Designing a minibinder against a Citrobacter DNA breaking-rejoining protein

A tryptophan in a loop is the most distinctive residue of this site on the target, a Citrobacter DNA breaking-rejoining protein. Beside it lie strands bearing several lysines. All structures and binding outcomes here are computed, not measured.

Target sequence: MFCGSLLLATVPAHAAYKADETHVIQFKKGTSGADIKGTITGDKTKDYTFVAKKGQTMQAVLKSAWPHPFMSIIAPGEQFIFDGMMSGDTYKNTLPASGKYTIRIYQKGAAKDEGKTNAFQLHMKITN

Starting binder sequence: QNYGINPDGTQRIPGIPEALPLLIEESEEYIADLERELRRDPGNPKVIAAYERAVRNYRDFLRDYAEELAQ

Here is the predicted structure of the unmutated complex.
């Protein structure tokens, strides 16, 4: 159920996004990335944030058994630089800005609507 | 404390303790579904591609889990 027509409050057309969980990744000495495991259930989302510099190369790979979940990558200033639904499970590119990045894990379609829980493994690595 | 650092320099971030067992279980379920679809429609290139991806990921999950158990 997504329609606000049955409620006193309407669903705003431009409601601000808020993740169900947000995890900050701080790279410890001797590390250059993260190996993260978790689950996504239904319409819940998880954000993994980190700080990086313009010109660094990042590889981010999302692995799952089923063809869900997906990842999006958001650069500083809310600029989406990767849409996994369209582009697949692997991002490898030079980062366009310095600041806070977000890798957002989410589901769409039947997995979202039916409340399915899918496990995932996210590997990300940053090189200079 | 230190949750481990992979040989490639990535750090292991704590997750749910059952994540790899869940990935393995989900892989076996999905592979069984794809094998059923291949019996109904042998040679379907989309199903073959999905099957190959599922088997690759399954093997990776089994290896990663065996490595966790050996630590």
């Amino acid at each position: 159920m997504f329609c606000g027509s049955l409620l006193l409050a309407t669903v705003p057309a431009h409601a601000a996004y808020k993740a169900d969980e947000t995890h900050v990744i701080q790279f410890k000495k001797g590390t250059s990335g993260a190996d993260i495991k978790g689950t996504i259930t239904g319409d819940k989302t998880k954000d993994y944030t980190f700080v990086a510099k313009k010109g660094q190369t990042m590889q981010a790979v999302l692995k799952s058994a089923w063809p869900h979940p997906f990842m999006s990558i958001i650069a500083p200033g809310e600029q989406f630089i990767f849409d996994g639904m369209m582009s697949g499970d692997t991002y490898k590119n030079t980062l366009p800005a310095s600041g806070k990045y977000t890798i957002r894990i989410y589901q769409k379609g039947a997995a979202k609507d039916e409340g399915k829980t899918n496990a995932f493994q996210l590997h990300m690595k940053i090189t200079n | 404390q230190n949750y481990g650092i992979n040989p490639d320099g990535t750090q292991r971030i704590p997750g749910i303790p059952e994540a790899l067992p869940l990935l393995i279980e989900e892989s076996e379920e999905y592979i069984a579904d794809l094998e059923r679809e291949l019996r109904r429609d042998p040679g379907n290139p989309k199903v073959i591609a999905a099957y190959e991806r599922a088997v690759r990921n399954y093997r990776d999950f089994l290896r990663d889990y065996a490595e966790e158990l050996a630590q």

The 71-residue binder pairs a short strand with the target's strand around Gly33 and Asp35, and lays two helices alongside, reaching the target's Trp66. Each mutant is compared with the reference, the best design so far, and a replacement carries forward only where stated.

Problem: Does the D64T mutant hold on to the target more tightly?

Solution: Seemingly not; its predicted grip loosens sharply. Asp64, in the binder's second helix, hydrogen-bonds to the target's Gln121. With threonine, no reliable pose emerges. A neutral, branched side chain may suit both this contact and the helix poorly.

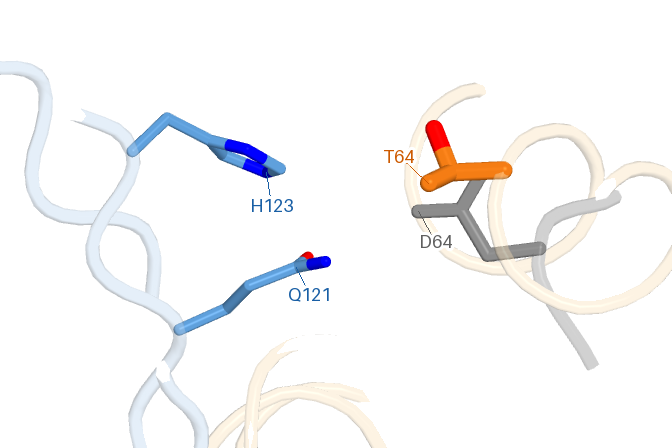
D64T overlaid on the reference pose near Gln121 and His123, with the old side chain gray, the new one orange and target residues blue. In every panel, a dashed line is a polar contact in that particular model; the discussion ignores those that don't recur across predictions.

Problem: How does E68K fare against the reference?

Solution: It fares far worse in the prediction. Glu68, late in the second helix, forms a salt bridge with the target's Lys37. The mutant has no dependable placement, plausibly because attraction becomes repulsion.

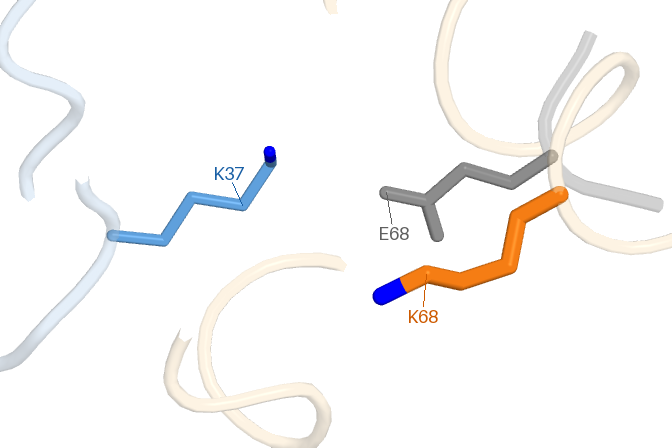
E68K beside the target's Lys37.

Problem: Should L20Y go into affinity maturation?

Solution: No; it is predicted to undermine binding severely. Leu20, in the first helix, rests against the target's Lys37, whose long carbon stem offers a nonpolar surface. Tyrosine leaves the pose uncertain, perhaps because its ring is too bulky.

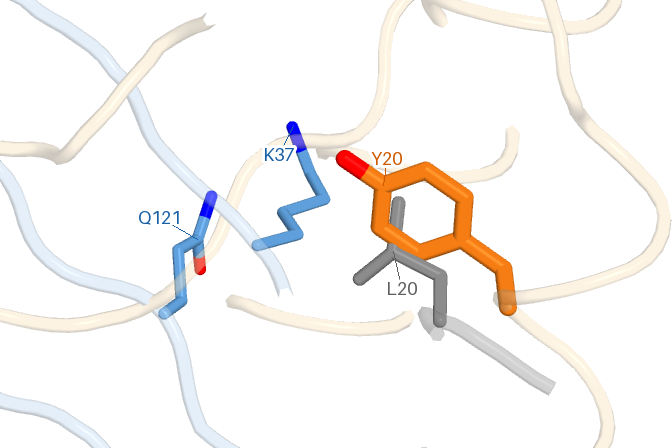
L20Y overlaid on the reference pose near Lys37 and Gln121.

Problem: Does L23F tend to improve or spoil binding?

Solution: It is expected to spoil it badly. Leu23, in the first helix, nestles against the target's Ser64, Ala119 and Phe120. Phenylalanine is also hydrophobic, yet yields no convincing complex, suggesting that shape matters here.

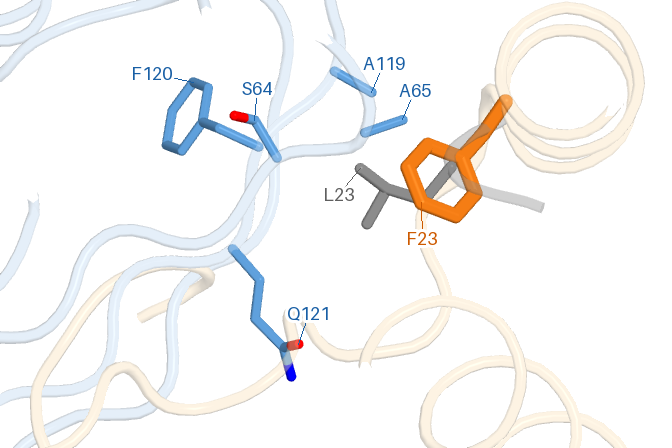
L23F overlaid on the reference pose near Ser64, Ala119 and Phe120.

Problem: Does the E68H mutant grip the target more firmly?

Solution: Seemingly not; the modelled grip is much weaker. Histidine, mostly neutral, cannot reproduce Glu68's salt bridge to the target's Lys37, and the placement becomes unreliable. Both replacements here remove the negative charge, which may be their shared problem.

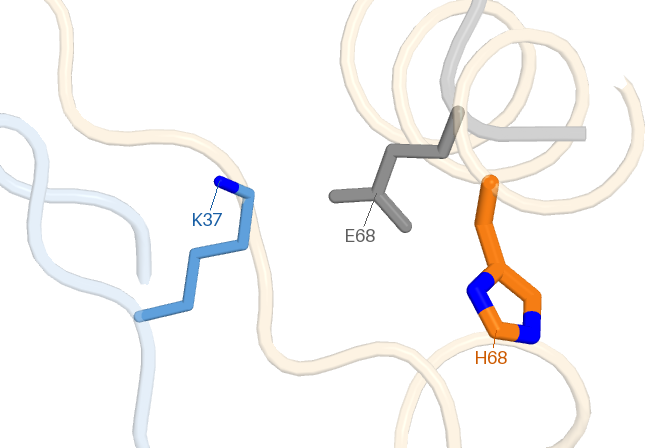
E68H overlaid on the reference pose beside Lys37.

Problem: How does D60W compare with the reference?

Solution: Its predicted binding is far worse. Asp60, in the second helix, pairs with the charge of the target's Lys63. Tryptophan gives no trustworthy pose, and either the lost charge or the added bulk could be responsible.

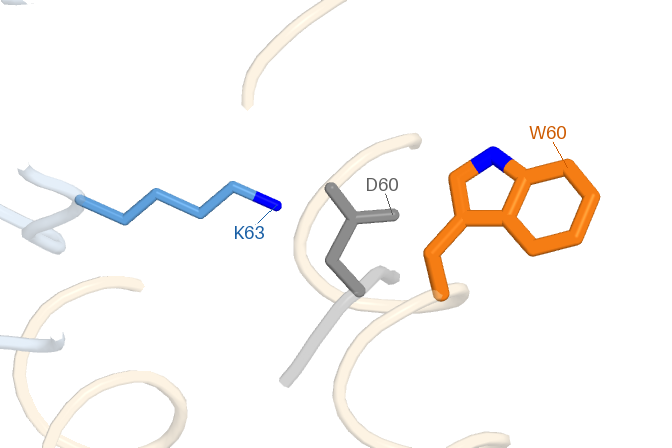
D60W overlaid on the reference pose beside Lys63.

Problem: Does D64E belong in an affinity-maturation round?

Solution: No; computed binding falls steeply. Glutamate keeps the charge of Asp64 and adds one carbon, yet the hydrogen bond to the target's Gln121 gives way to an unresolved pose. Together with the threonine result, this suggests that aspartate's exact reach matters.

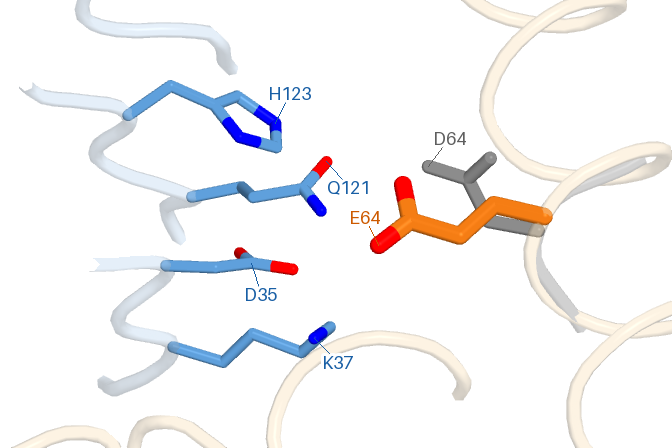
D64E overlaid on the reference pose near Asp35, Lys37, Gln121 and His123.

Problem: Would I13V help or harm binding?

Solution: It is predicted to harm it greatly. Ile13, in the loop after the binder's second strand, touches the target's Ala34 and Ile36 and hydrogen-bonds to Asp35, backbone to backbone. Valine, one carbon smaller, gives no reliable pose. The isoleucine's packing may steady the end of the strand pairing.

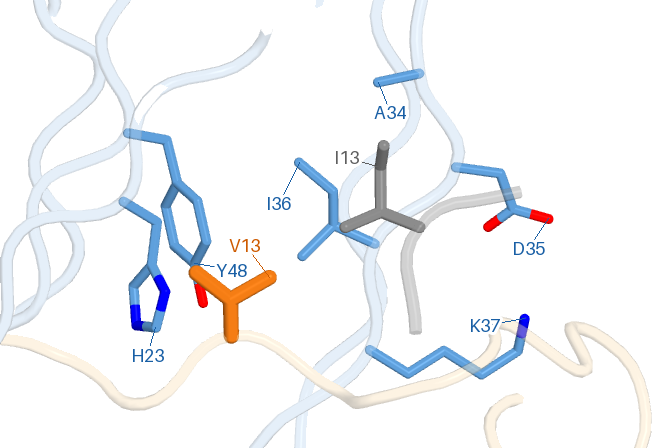
I13V overlaid on the reference pose near Ala34, Asp35 and Ile36.

Problem: Does the I16D mutant hold the target more tightly?

Solution: Seemingly yes, by prediction. Ile16, in the loop before the first helix, only grazes the target's Lys37 and Thr39. Aspartate makes a backbone hydrogen bond with Lys37, lies against Gly38, hydrogen-bonds to both the backbone and side chain of Thr39, and forms a salt bridge with Lys46. A small acid appears well matched to this polar, positive patch.

Elsewhere, the binder's Ala19 meets Gly38 and its Glu29 meets Trp66, while its Gln11 and Arg53 lose hydrogen bonds to Gln26 and Ser64, respectively. I16D carries forward into the reference.

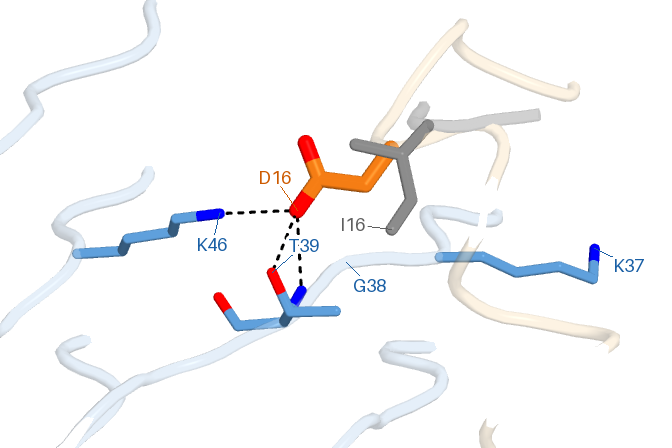
I16D with the target's Lys37, Gly38, Thr39 and Lys46.

Problem: How does S27A fare against the reference?

Solution: It fares far worse in the model. Ser27, in the first helix, merely brushes the target's Ala65, and alanine makes no lasting contact. The pose shifts, and the binder loses links from its Gly9 to Ser32, its Arg53 to Asp89 and its Asn57 to Ser64. Serine's faint contact does not explain so large an effect.

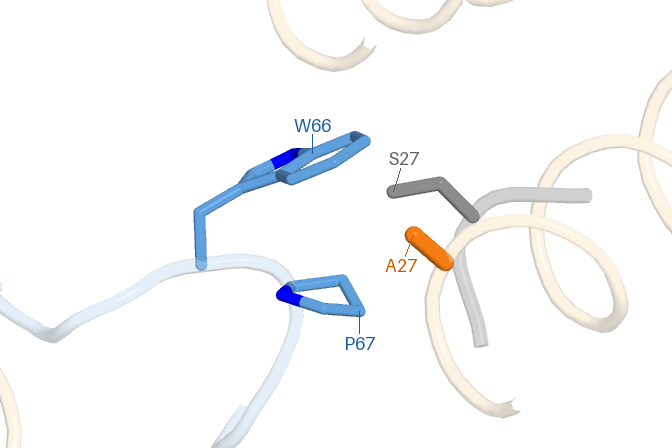
S27A near Trp66 and Pro67, with the old binder laid onto the new pose.

Problem: Should D8Q go into affinity maturation?

Solution: No; it is expected to weaken binding greatly. Asp8, in the turn between the binder's strands, hydrogen-bonds to the target's His123 and, through its own backbone, to Lys125. Glutamine keeps neither bond, and the binder's Thr10 also loses touch with both residues. Its Arg53 gains hydrogen bonds to the target's Ser64 and Ala65, apparently without compensating. The shorter aspartate may hold the turn in place.

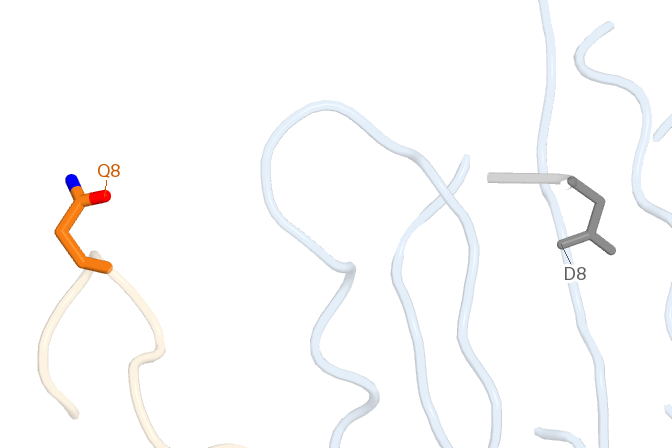
D8Q with the old binder laid onto the new pose and no target residue close enough to draw.

Problem: Does L23I tend to improve or spoil binding?

Solution: The prediction is that it spoils it severely. Isoleucine matches leucine in size but branches nearer the backbone, and the packing against the target's Ser64, Ala119 and Phe120 gives way to an uncertain pose. As with phenylalanine, being hydrophobic seems insufficient without leucine's shape.

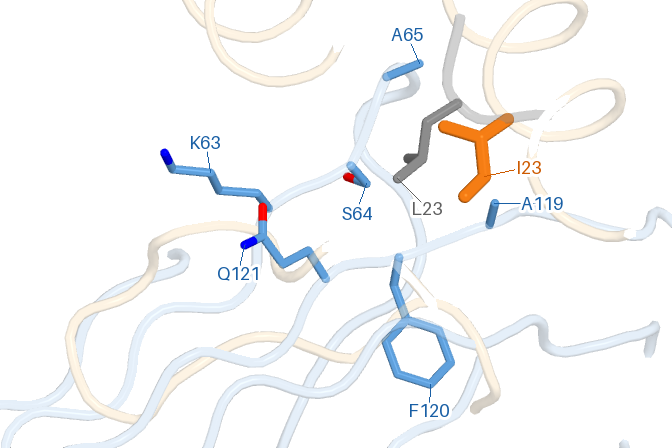
L23I overlaid on the reference pose near Ser64, Ala119 and Phe120.

Problem: Does the V47L mutant have a firmer hold on the target?

Solution: Seemingly yes; its computed grip tightens. Neither valine nor leucine at this position in the second helix keeps contact with the target, so contacts do not explain the gain. Leucine generally favors helices more than valine does and might steady the binder itself. V47L joins the reference.

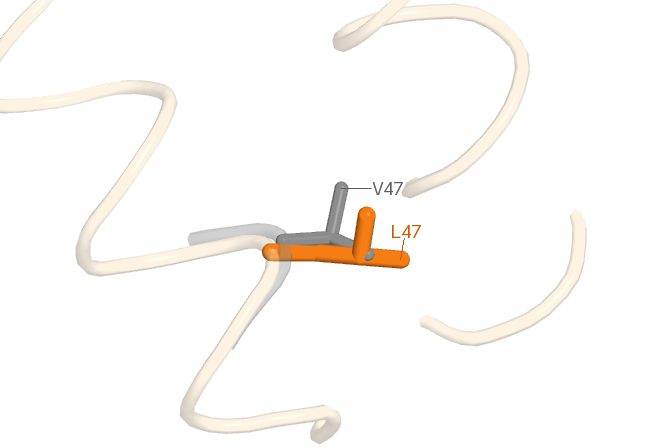
V47L, with no target residue close enough to draw.

Problem: Briefly, how does D16N compare with the reference?

Solution: It is predicted to fare far worse. Asparagine resembles Asp16 in shape but cannot form its salt bridge to the target's Lys46, and the network along Lys37, Gly38 and Thr39 gives way to an unreliable pose. Charge probably contributes, but cannot be the whole explanation, since the original neutral isoleucine supported a pose.

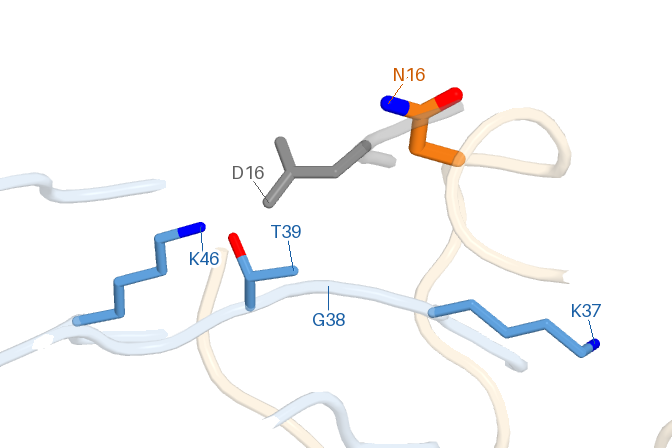
D16N overlaid on the reference pose near Lys37, Gly38, Thr39 and Lys46.

Problem: Is F61W one for affinity maturation?

Solution: Yes; it seems to boost modelled binding. Phe61, in the second helix, leans on the target's Lys63 and Ser64. Tryptophan keeps both contacts, reaches Ala65 and hydrogen-bonds to Gln121. A broader ring with a hydrogen-bond donor plausibly suits this partly polar surface.

The binder's Glu18 also gains contact with Thr39, and its Tyr30 with Ala65. Its Leu23 and Asn57 lose their links to Ser64, and its Asp60 loses the salt bridge to Lys63. F61W carries forward.

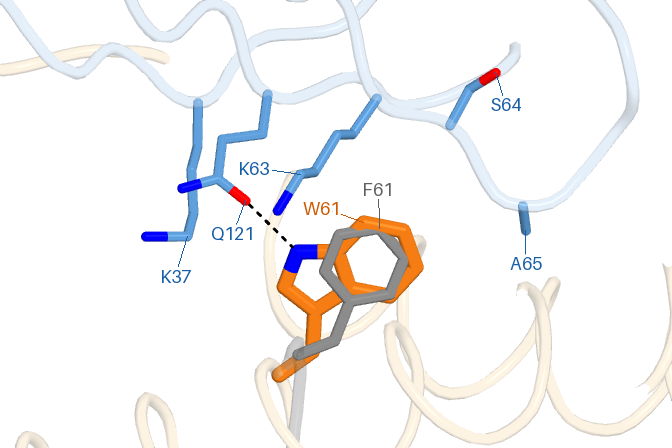
F61W with the target's Lys63, Ser64, Ala65 and Gln121.

Problem: Would D64R improve or spoil binding?

Solution: It is expected to spoil it badly. In the current reference, Asp64 forms a salt bridge with the target's Lys37. Arginine puts a long, positive side chain there, and no credible pose results. Repulsion is plausible, but the threonine and glutamate results suggest that size and shape matter too.

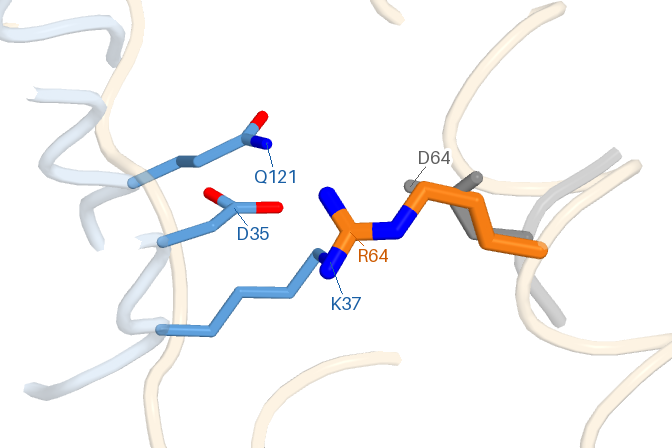
D64R overlaid on the reference pose near Asp35, Lys37 and Gln121.

The best design overall is I16D+V47L+F61W. It is predicted to bind far better than the starting design, with a confidently modelled interface.

Final binder sequence: QNYGINPDGTQRIPGDPEALPLLIEESEEYIADLERELRRDPGNPKLIAAYERAVRNYRDWLRDYAEELAQ

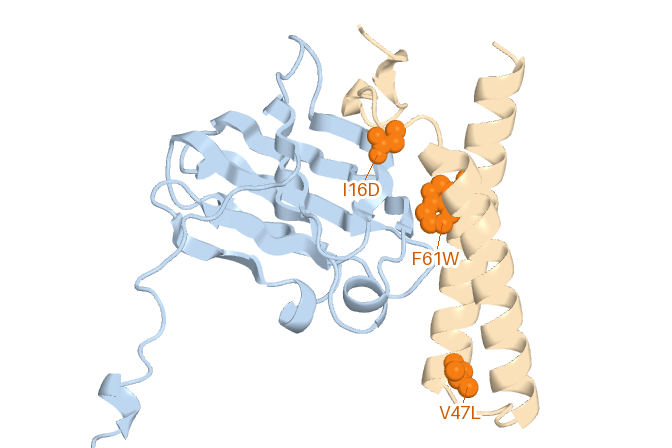
The final complex, with the target pale blue, the binder pale orange and the changed side chains as orange spheres.

The predictions favor a binder that pairs its backbone with the target's Ser32, Gly33 and Asp35, flanked by Asp8 in the turn and Ile13 against the target's Ala34 and Ile36. They favor aspartate at binder positions 16 and 64, facing the target's Lys46 and Lys37. Glu68 and Asp60 also appear worth keeping, although their salt bridges are absent from the final model.

For packing, they favor Leu20 against the target's Lys37, Leu23 against Ala119 and Phe120, and a tryptophan at 61 that spans Lys63 to Ala65 and hydrogen-bonds to Gln121. The binder's Glu26, Tyr30 and Asp33 touch Trp66, though alternatives there are untested. Ser27 and Leu47 are preferred for reasons the contacts leave unclear.

The predictions argue against positive charges facing Lys37, aromatic rings at binder positions 20, 23 and 60, and any assumption that a near match is safe: D64E, I13V, L23I and D16N all cause large losses in computed binding.